User: How does this starting design, a 69-residue minibinder, sit on ribonuclease VapC from Chromatiales?

Target: MIFLDASAIIYLFEGDVEAQAAVRRALTELYTPGPSSPLAVSALSRLECRIRPLREGNTALLKRYDAFFMDPGLEVITLDTSVIDRAAELRAHQRLRTPHALQAVSLLVANDRGHFVTGGKDFAAVPGLRVRCLWDQK

Starting binder: GEEEEAAEAAEDEEGEKQILAAVKAGDTARARRVIRTFHDPDRVFNFLIDNQYLKLLPAVVEYIQEVES

Computed backbone of the complex, before any changes:
């Protein structure tokens, strides 16, 4: 399972050529054949990705995000009570803002051996999280 | 140079139309075969993202892995 947090999704849809290439490289390097969907996101990312396009009135970009989150090839992990409770535990013991905690725990609950792809810097300290940092590309 | 690049771009544009036709027909195997004919793998990757064909993403990723190995 390859999980994109909101920043990685934004890199893919709104980033420059190098940011988009970093996401494609991460997907290419981490992909392994399997019976399950290869790509997953948190349902929280639909909220996070829509904030700036809503503020700017960018209806074309909103349509692109709507299509992405509704694609049947994408696994969208819901914010159920197990995700919320573990995110609270993580936040109680780590200096991690609530959206980041929900993102990390969404993957850990769904697949504790999945790859967490992010443009953020705060995830290295999360126990058991296999992080692929997009900003670390040469 | 420029004539070869224009021909490759035209072939990839035709490939995008063929993927669309294959998906509409439910012919996943044909779509996977067309993906592998692209001169520019990044172009077909972006096309799948833009057109909601994420079920085909493994085929593009596998093709990129083969080309870059």
């Amino acid at each position: 399972m390859i999980f994109l947090d909101a920043s990685a999704i934004i890199y893919l849809f709104e980033g420059d050529v190098e940011a988009q290439a970093a996401v494609r490289r991460a997907l290419t390097e981490l992909y392994t054949p399997g019976p399950s969907s290869p790509l997953a996101v948190s349902a929280l990312s639909r909220l996070e990705c829509r904030i700036r396009p809503l503020r700017e009135g960018n209806t074309a970009l909103l349509k692109r995000y709507d299509a992405f989150f509704m694609d049947p090839g994408l696994e969208v992990i819901t914010l159920d009570t197990s995700v919320i409770d573990r995110a609270a535990e993580l936040r109680a013991h780590q200096r991690l803002r609530t959206p980041h905690a929900l993102q990390a725990v969404s993957l850990l609950v769904a697949n504790d051996r999945g790859h967490f792809v992010t443009g953020g810097k705060d995830f290295a300290a999360v126990p058991g999280l296999r992080v692929r940092c997009l900003w670390d590309q040469k | 140079g420029e004539e070869e690049e224009a021909a490759e771009a035209a072939e990839d544009e035709e490939g995008e139309k063929q993927i669309l036709a294959a998906v509409k027909a439910g012919d996943t195997a044909r779509a996977r075969r067309v993906i592998r004919t692209f001169h520019d793998p990044d172009r077909v990757f972006n096309f799948l993202i833009d057109n909601q064909y994420l079920k085909l993403l493994p085929a593009v990723v596998e093709y990129i892995q083969e080309v870059e190995s």

Expert: It uses its third and fourth helices. On helix 3, Phe45 lies against the target's Arg24 and Leu27, Ile49 meets target Leu12, and Asp42 and Asp50 form salt bridges with target Arg24 and Arg64. Helix 4 runs from the target's Asp71 loop to its Thr28 and Tyr31. These structures and all the binding outcomes are predictions, with no measured affinities behind them. Each mutant is built on and compared with the incumbent, the best design so far.

User: What comes of changing the binder's phenylalanine 45 to isoleucine, asparagine 46 to arginine and glutamine 65 to arginine?

Expert: The mutant is predicted to bind about as well, so the start remains the incumbent. Ile45 keeps target Arg24 but loses Leu27, and position 46 still has no steady partner. Arg65 retains hydrogen bonds to the target backbone at Thr28 and Tyr31 and adds one at Glu29. Gains and losses may cancel.

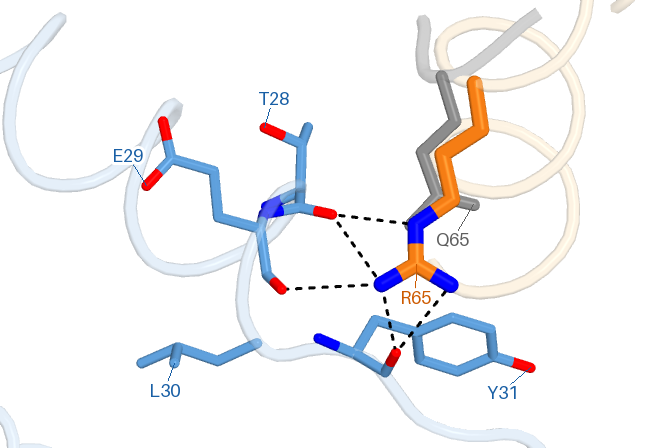
Glutamine 65 to arginine, with the old side chain gray, the new one orange, and target Thr28, Glu29, Leu30 and Tyr31 blue. Each close-up shows one of several predicted models, with close polar atoms joined by dashes; the discussion ignores those that don't recur across predictions.

User: And glutamine 65 to glutamate?

Expert: It is predicted to bind far worse, and cannot be placed reliably on the target. Glutamine and arginine can both donate hydrogen bonds to backbone carbonyls, whereas charged glutamate cannot, which may explain the difference.

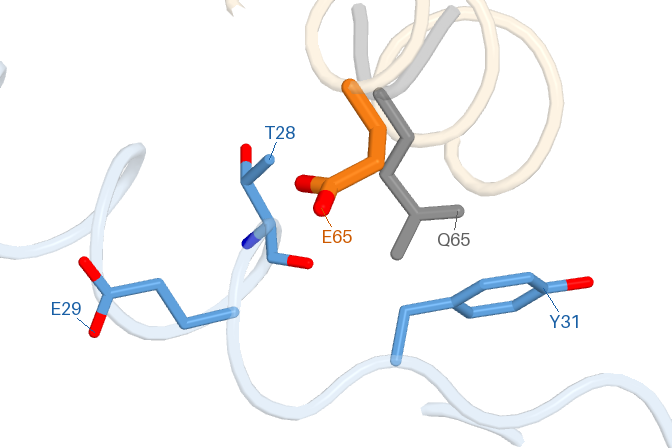
Glutamine 65 to glutamate, beside target Thr28, Glu29 and Tyr31.

User: What about phenylalanine 45 to arginine with proline 58 to leucine?

Expert: This pair is predicted to bind far worse. In the incumbent, Phe45 rests on target Arg24 and Leu27, and Pro58 on target Tyr31 and Pro38. A positive charge beside Arg24 could be unfavorable, but the mutant's placement is uncertain and neither change is isolated.

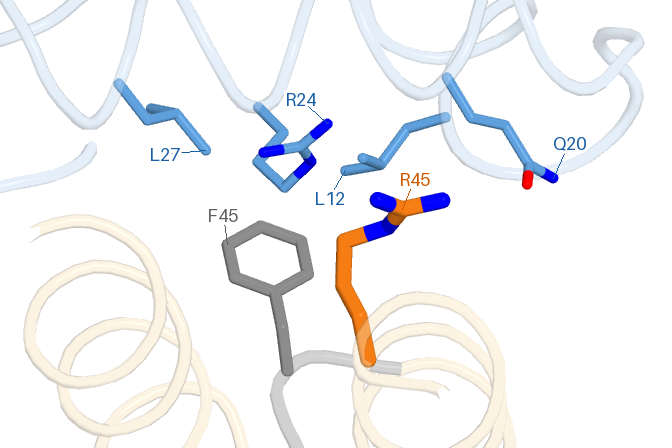
Phenylalanine 45 to arginine, among target Leu12, Gln20, Arg24 and Leu27.

User: Phenylalanine 45 to glutamine, alone?

Expert: The mutant is predicted to bind worse. No dependable arrangement emerges, but a polar amide is probably a poor substitute for a ring covering target Leu27 and the hydrocarbon stem of Arg24.

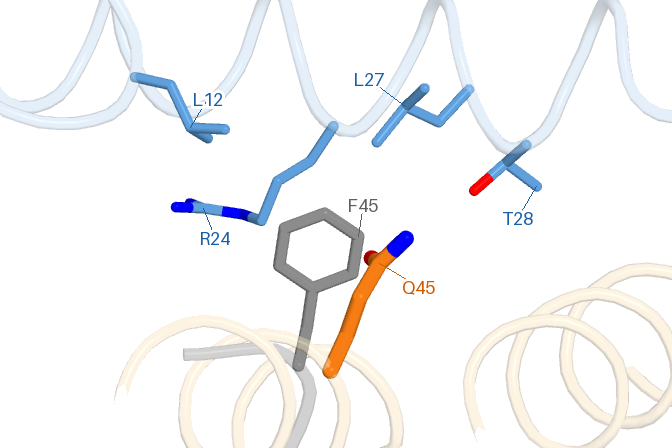
Phenylalanine 45 to glutamine, with target Leu12, Arg24, Leu27 and Thr28.

User: How does leucine 57 to asparagine fare?

Expert: It is predicted to bind worse. Leu57 only grazes target Leu27 and Leu39, and the mutant has no trustworthy pose, so contacts explain little. Asparagine may unsettle helix 4 or the binder's own packing.

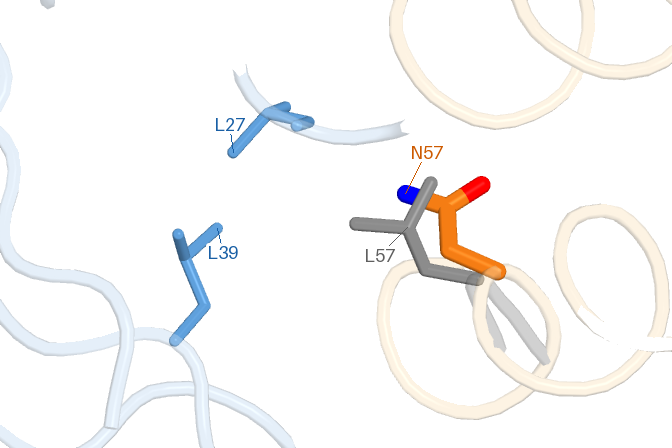
Leucine 57 to asparagine, near target Leu27 and Leu39.

User: Take aspartate 42 to tyrosine with glutamate 62 to tryptophan.

Expert: That mutant is predicted to bind worse. It gives up the carboxylates that pair with target Arg24 and hydrogen-bond to target Tyr31. Either loss could matter, and where the new rings would sit is unresolved.

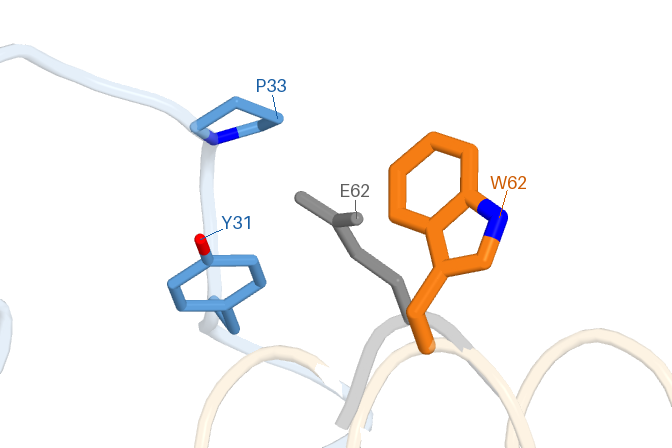
Glutamate 62 to tryptophan, by target Tyr31 and Pro33.

User: What does valine 61 to phenylalanine do?

Expert: The mutant is predicted to bind far better and becomes the incumbent. On helix 4, Val61 touches target Thr28 and Tyr31; the ring keeps both and also reaches Leu27, apparently filling hydrophobic space that valine leaves open. Elsewhere, binder Gln52 gains a hydrogen bond to the backbone of target Ala67 and a contact with Asp71.

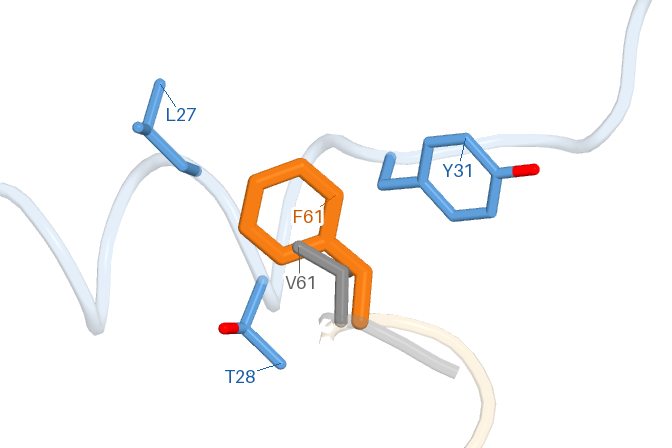
Valine 61 to phenylalanine, with target Leu27, Thr28 and Tyr31.

User: And phenylalanine 45 to valine?

Expert: With valine, the design is predicted to bind far worse. The incumbent's Phe45 spans target Leu12, Arg24 and Leu27, while Val45 reaches only Arg24, so size seems to matter. Isoleucine also loses Leu27 without such a drop, but it is larger and its accompanying changes may compensate.

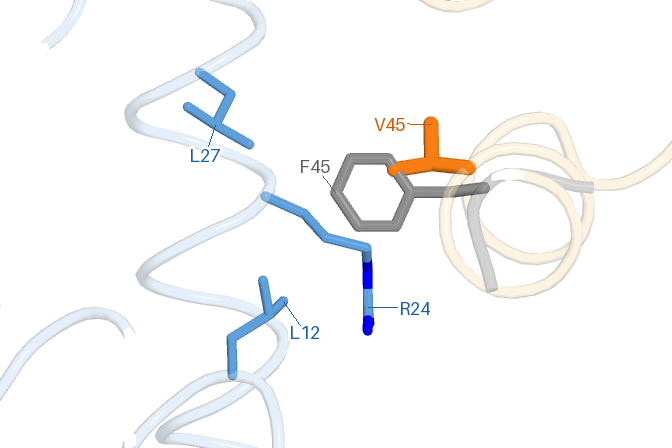
Phenylalanine 45 to valine, facing target Leu12, Arg24 and Leu27.

User: How about aspartate 50 to glycine and glutamate 62 to isoleucine?

Expert: This mutant is predicted to bind worse. Gly50 forfeits the salt bridge to target Arg64 and may loosen helix 3. Ile62 still leans on target Tyr31 but cannot hydrogen-bond to it. The two costs cannot be separated.

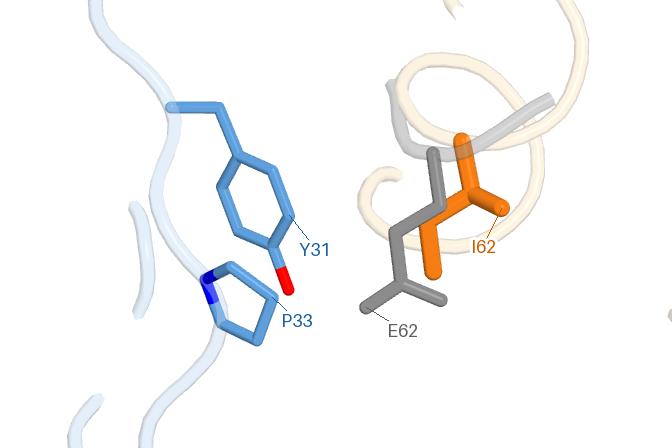
Glutamate 62 to isoleucine, near target Tyr31 and Pro33.

User: Isoleucine 49 to valine, together with tyrosine 53 to leucine?

Expert: The pair is predicted to bind better, and both changes join Phe61 in the incumbent. The contacts do not show why: Val49 meets target Phe13 as Ile49 does in the previous incumbent, and Leu53 keeps the backbone hydrogen bond to target Asp71.

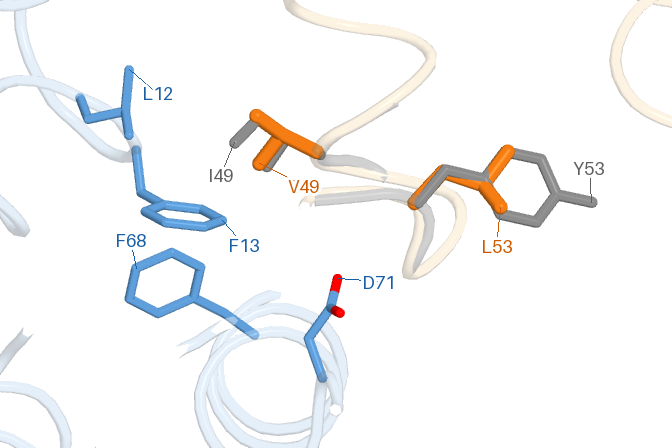
Isoleucine 49 to valine and tyrosine 53 to leucine, with target Leu12, Phe13, Phe68 and Asp71.

User: What of aspartate 50 to leucine, glutamine 52 to valine and phenylalanine 61 to tyrosine?

Expert: The combination is predicted to bind far worse. Leu50 still contacts target Arg64, without the charge pairing. In the binder's loop, Val52 reaches target Phe68 but drops the hydrogen bond to Ala67, while Tyr61 keeps phenylalanine's partners. Binder Leu53 and Leu54 also lose their backbone bonds to target Asp71, suggesting that this end of helix 4 shifts.

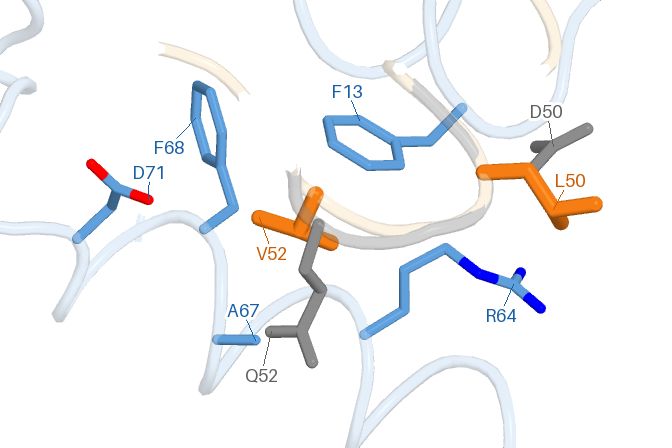
Glutamine 52 to valine and aspartate 50 to leucine, with the old binder overlaid on the new pose, near target Phe13, Arg64, Ala67, Phe68 and Asp71.

User: And phenylalanine 45 to glutamate?

Expert: It is predicted to bind far worse. Glu45 touches target Arg24 but leaves Leu12 and Leu27, and binder Phe61 loses target Thr28. A new hydrogen bond from binder Asn46 to Arg24 does not make up for this. Despite the nearby arginine, the site appears to favor a nonpolar group.

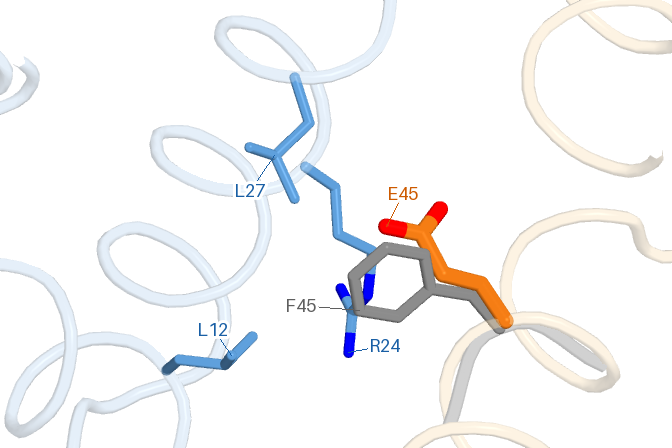
Phenylalanine 45 to glutamate, beside target Leu12, Arg24 and Leu27.

User: What happens with valine 49 to serine and proline 58 to glutamate?

Expert: That design is predicted to bind far worse. Where Val49 sits against target Phe13, Ser49 merely brushes it. Glu58 keeps target Tyr31 and Pro38 but brings charge to their rings, and several contacts elsewhere disappear. Added polarity at either spot could be responsible.

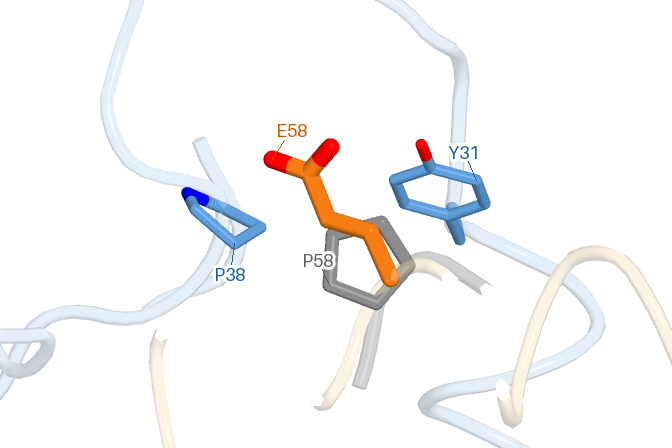
Proline 58 to glutamate, by target Tyr31 and Pro38.

User: Consider phenylalanine 45 to glutamate, aspartate 50 to methionine and proline 58 to methionine.

Expert: The mutant is predicted to bind far worse, with no reliable docking. It removes the ring over target Leu12 and Leu27, the charge facing Arg64 and the proline against Tyr31. Glu45 alone produces a large drop, so this says little about the methionines.

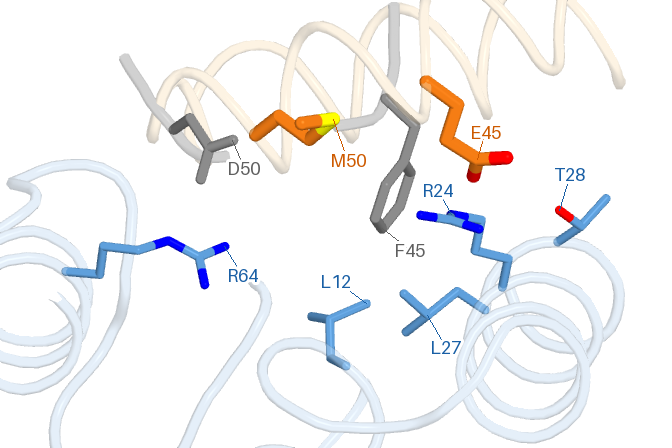
Phenylalanine 45 to glutamate and aspartate 50 to methionine, with target Leu12, Arg24, Leu27, Thr28 and Arg64.

User: Aspartate 42 to leucine, glutamine 52 to arginine and leucine 53 to valine?

Expert: Together they give a mutant predicted to bind far worse. Leu42 lies along target Gln20, Ala21 and Arg24 but has no salt bridge. Arg52 bonds to the target backbone at Met70 instead of Ala67, and Val53 loses the backbone bond to target Asp71. The extra packing seemingly cannot replace those polar links.

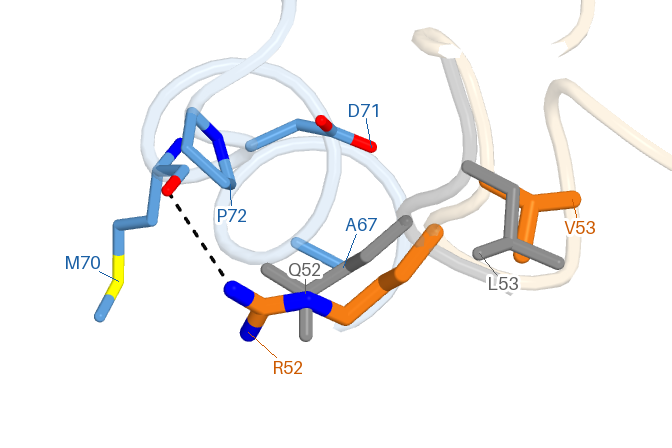
Glutamine 52 to arginine and leucine 53 to valine, near target Ala67, Met70, Asp71 and Pro72.

User: What about leucine 54 to alanine?

Expert: Predicted binding is about the same, and the incumbent stays. Ala54 gives up packing against target Phe68, Asp71 and Leu74 but keeps Gly73 and its backbone bond to Asp71, while binder Val49 picks up Phe68. The backbone may matter more here than the side chain.

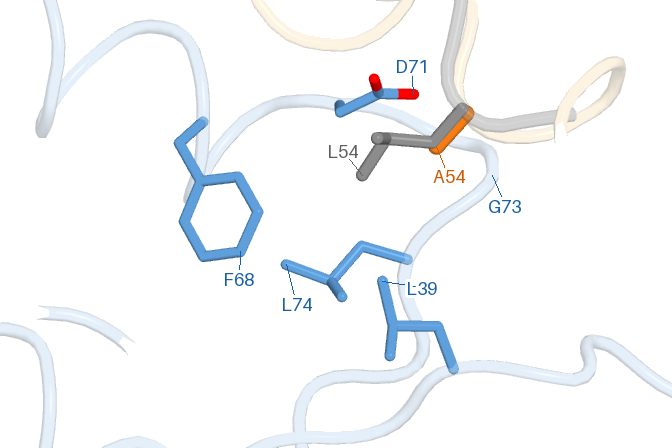
Leucine 54 to alanine, among target Leu39, Phe68, Asp71, Gly73 and Leu74.

User: And asparagine 46 to leucine, leucine 54 to valine and isoleucine 64 to alanine?

Expert: This mutant is predicted to bind better and takes over as incumbent. Asn46 hardly reaches target Arg24, whereas Leu46 settles against Gln20. Val54 loses target Phe68 and Leu74 but holds the backbone bond to Asp71, and Ala64 still meets target Thr28. Binder Val49 gains target Leu12 and Phe68, though binder Gln52 loses its hydrogen bond to Ala67. Helix 3 may fit more snugly, but no single change can take the credit.

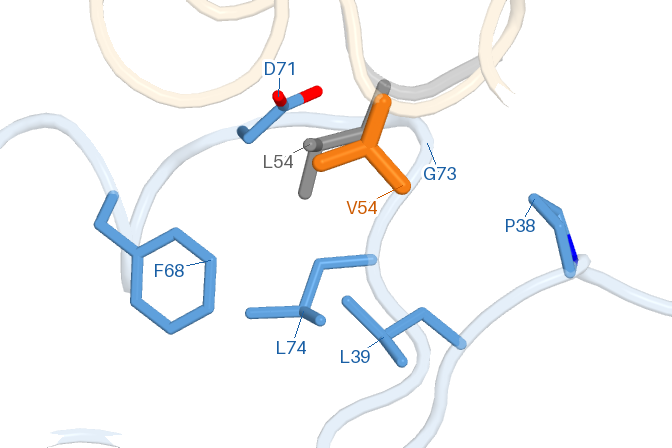
Leucine 54 to valine, with target Pro38, Leu39, Phe68, Asp71, Gly73 and Leu74.

User: How do leucine 46 to glutamine, proline 58 to valine and alanine 64 to valine fare?

Expert: The result is predicted to bind far worse. Gln46 only skims target Gln20, while Val58 and Val64 keep their predecessors' partners. Among shifts elsewhere, binder Glu68 loses a salt bridge to target Arg24, and binder Gln65 stops packing against target Thr28. Other contacts are gained, so the size of the drop is only partly explained.

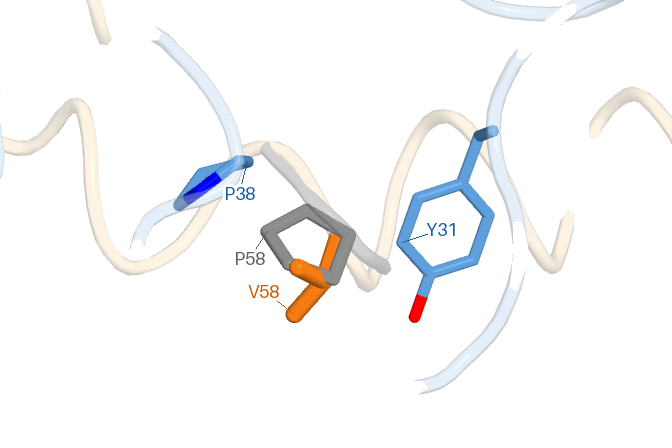
Proline 58 to valine, beside target Tyr31 and Pro38.

User: Which design is best overall?

Expert: The incumbent carrying Leu46, Val49, Leu53, Val54, Phe61 and Ala64, which is predicted to bind far better than the start and has a confidently modelled interface.

Its sequence: GEEEEAAEAAEDEEGEKQILAAVKAGDTARARRVIRTFHDPDRVFLFLVDNQLVKLLPAVFEYAQEVES

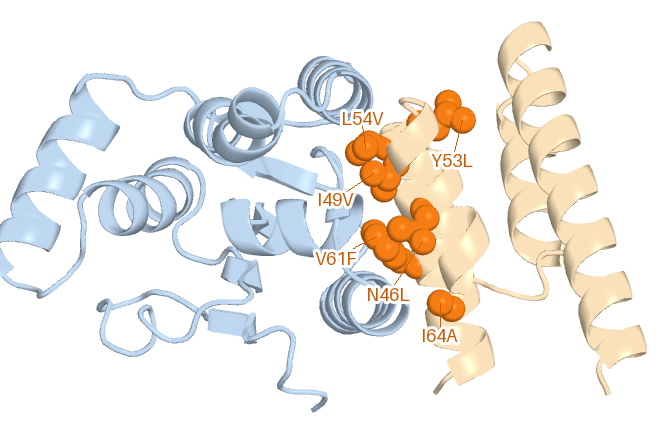
The whole final complex, with the target pale blue, the binder pale orange and side chains that differ from the start as orange spheres.

User: What does this target want from a binder?

Expert: The predictions favor large hydrophobic side chains at binder positions 45 and 61, where two phenylalanines share target Leu27. Single changes support both, as well as a hydrogen-bond donor at binder position 65 for the target backbone around Thr28 and Tyr31.

Less directly, combined changes favor nonpolar residues at binder positions 46 and 49, proline at 58, and acids at 42, 50 and 62 facing target Arg24, Arg64 and Tyr31. They also favor keeping the backbone bonds from binder positions 53 and 54 to target Asp71, although the side chains at 54 and 64 can be small. On the binder, the predictions argue against a small or polar residue at 45, asparagine at 57 and glutamate at 65.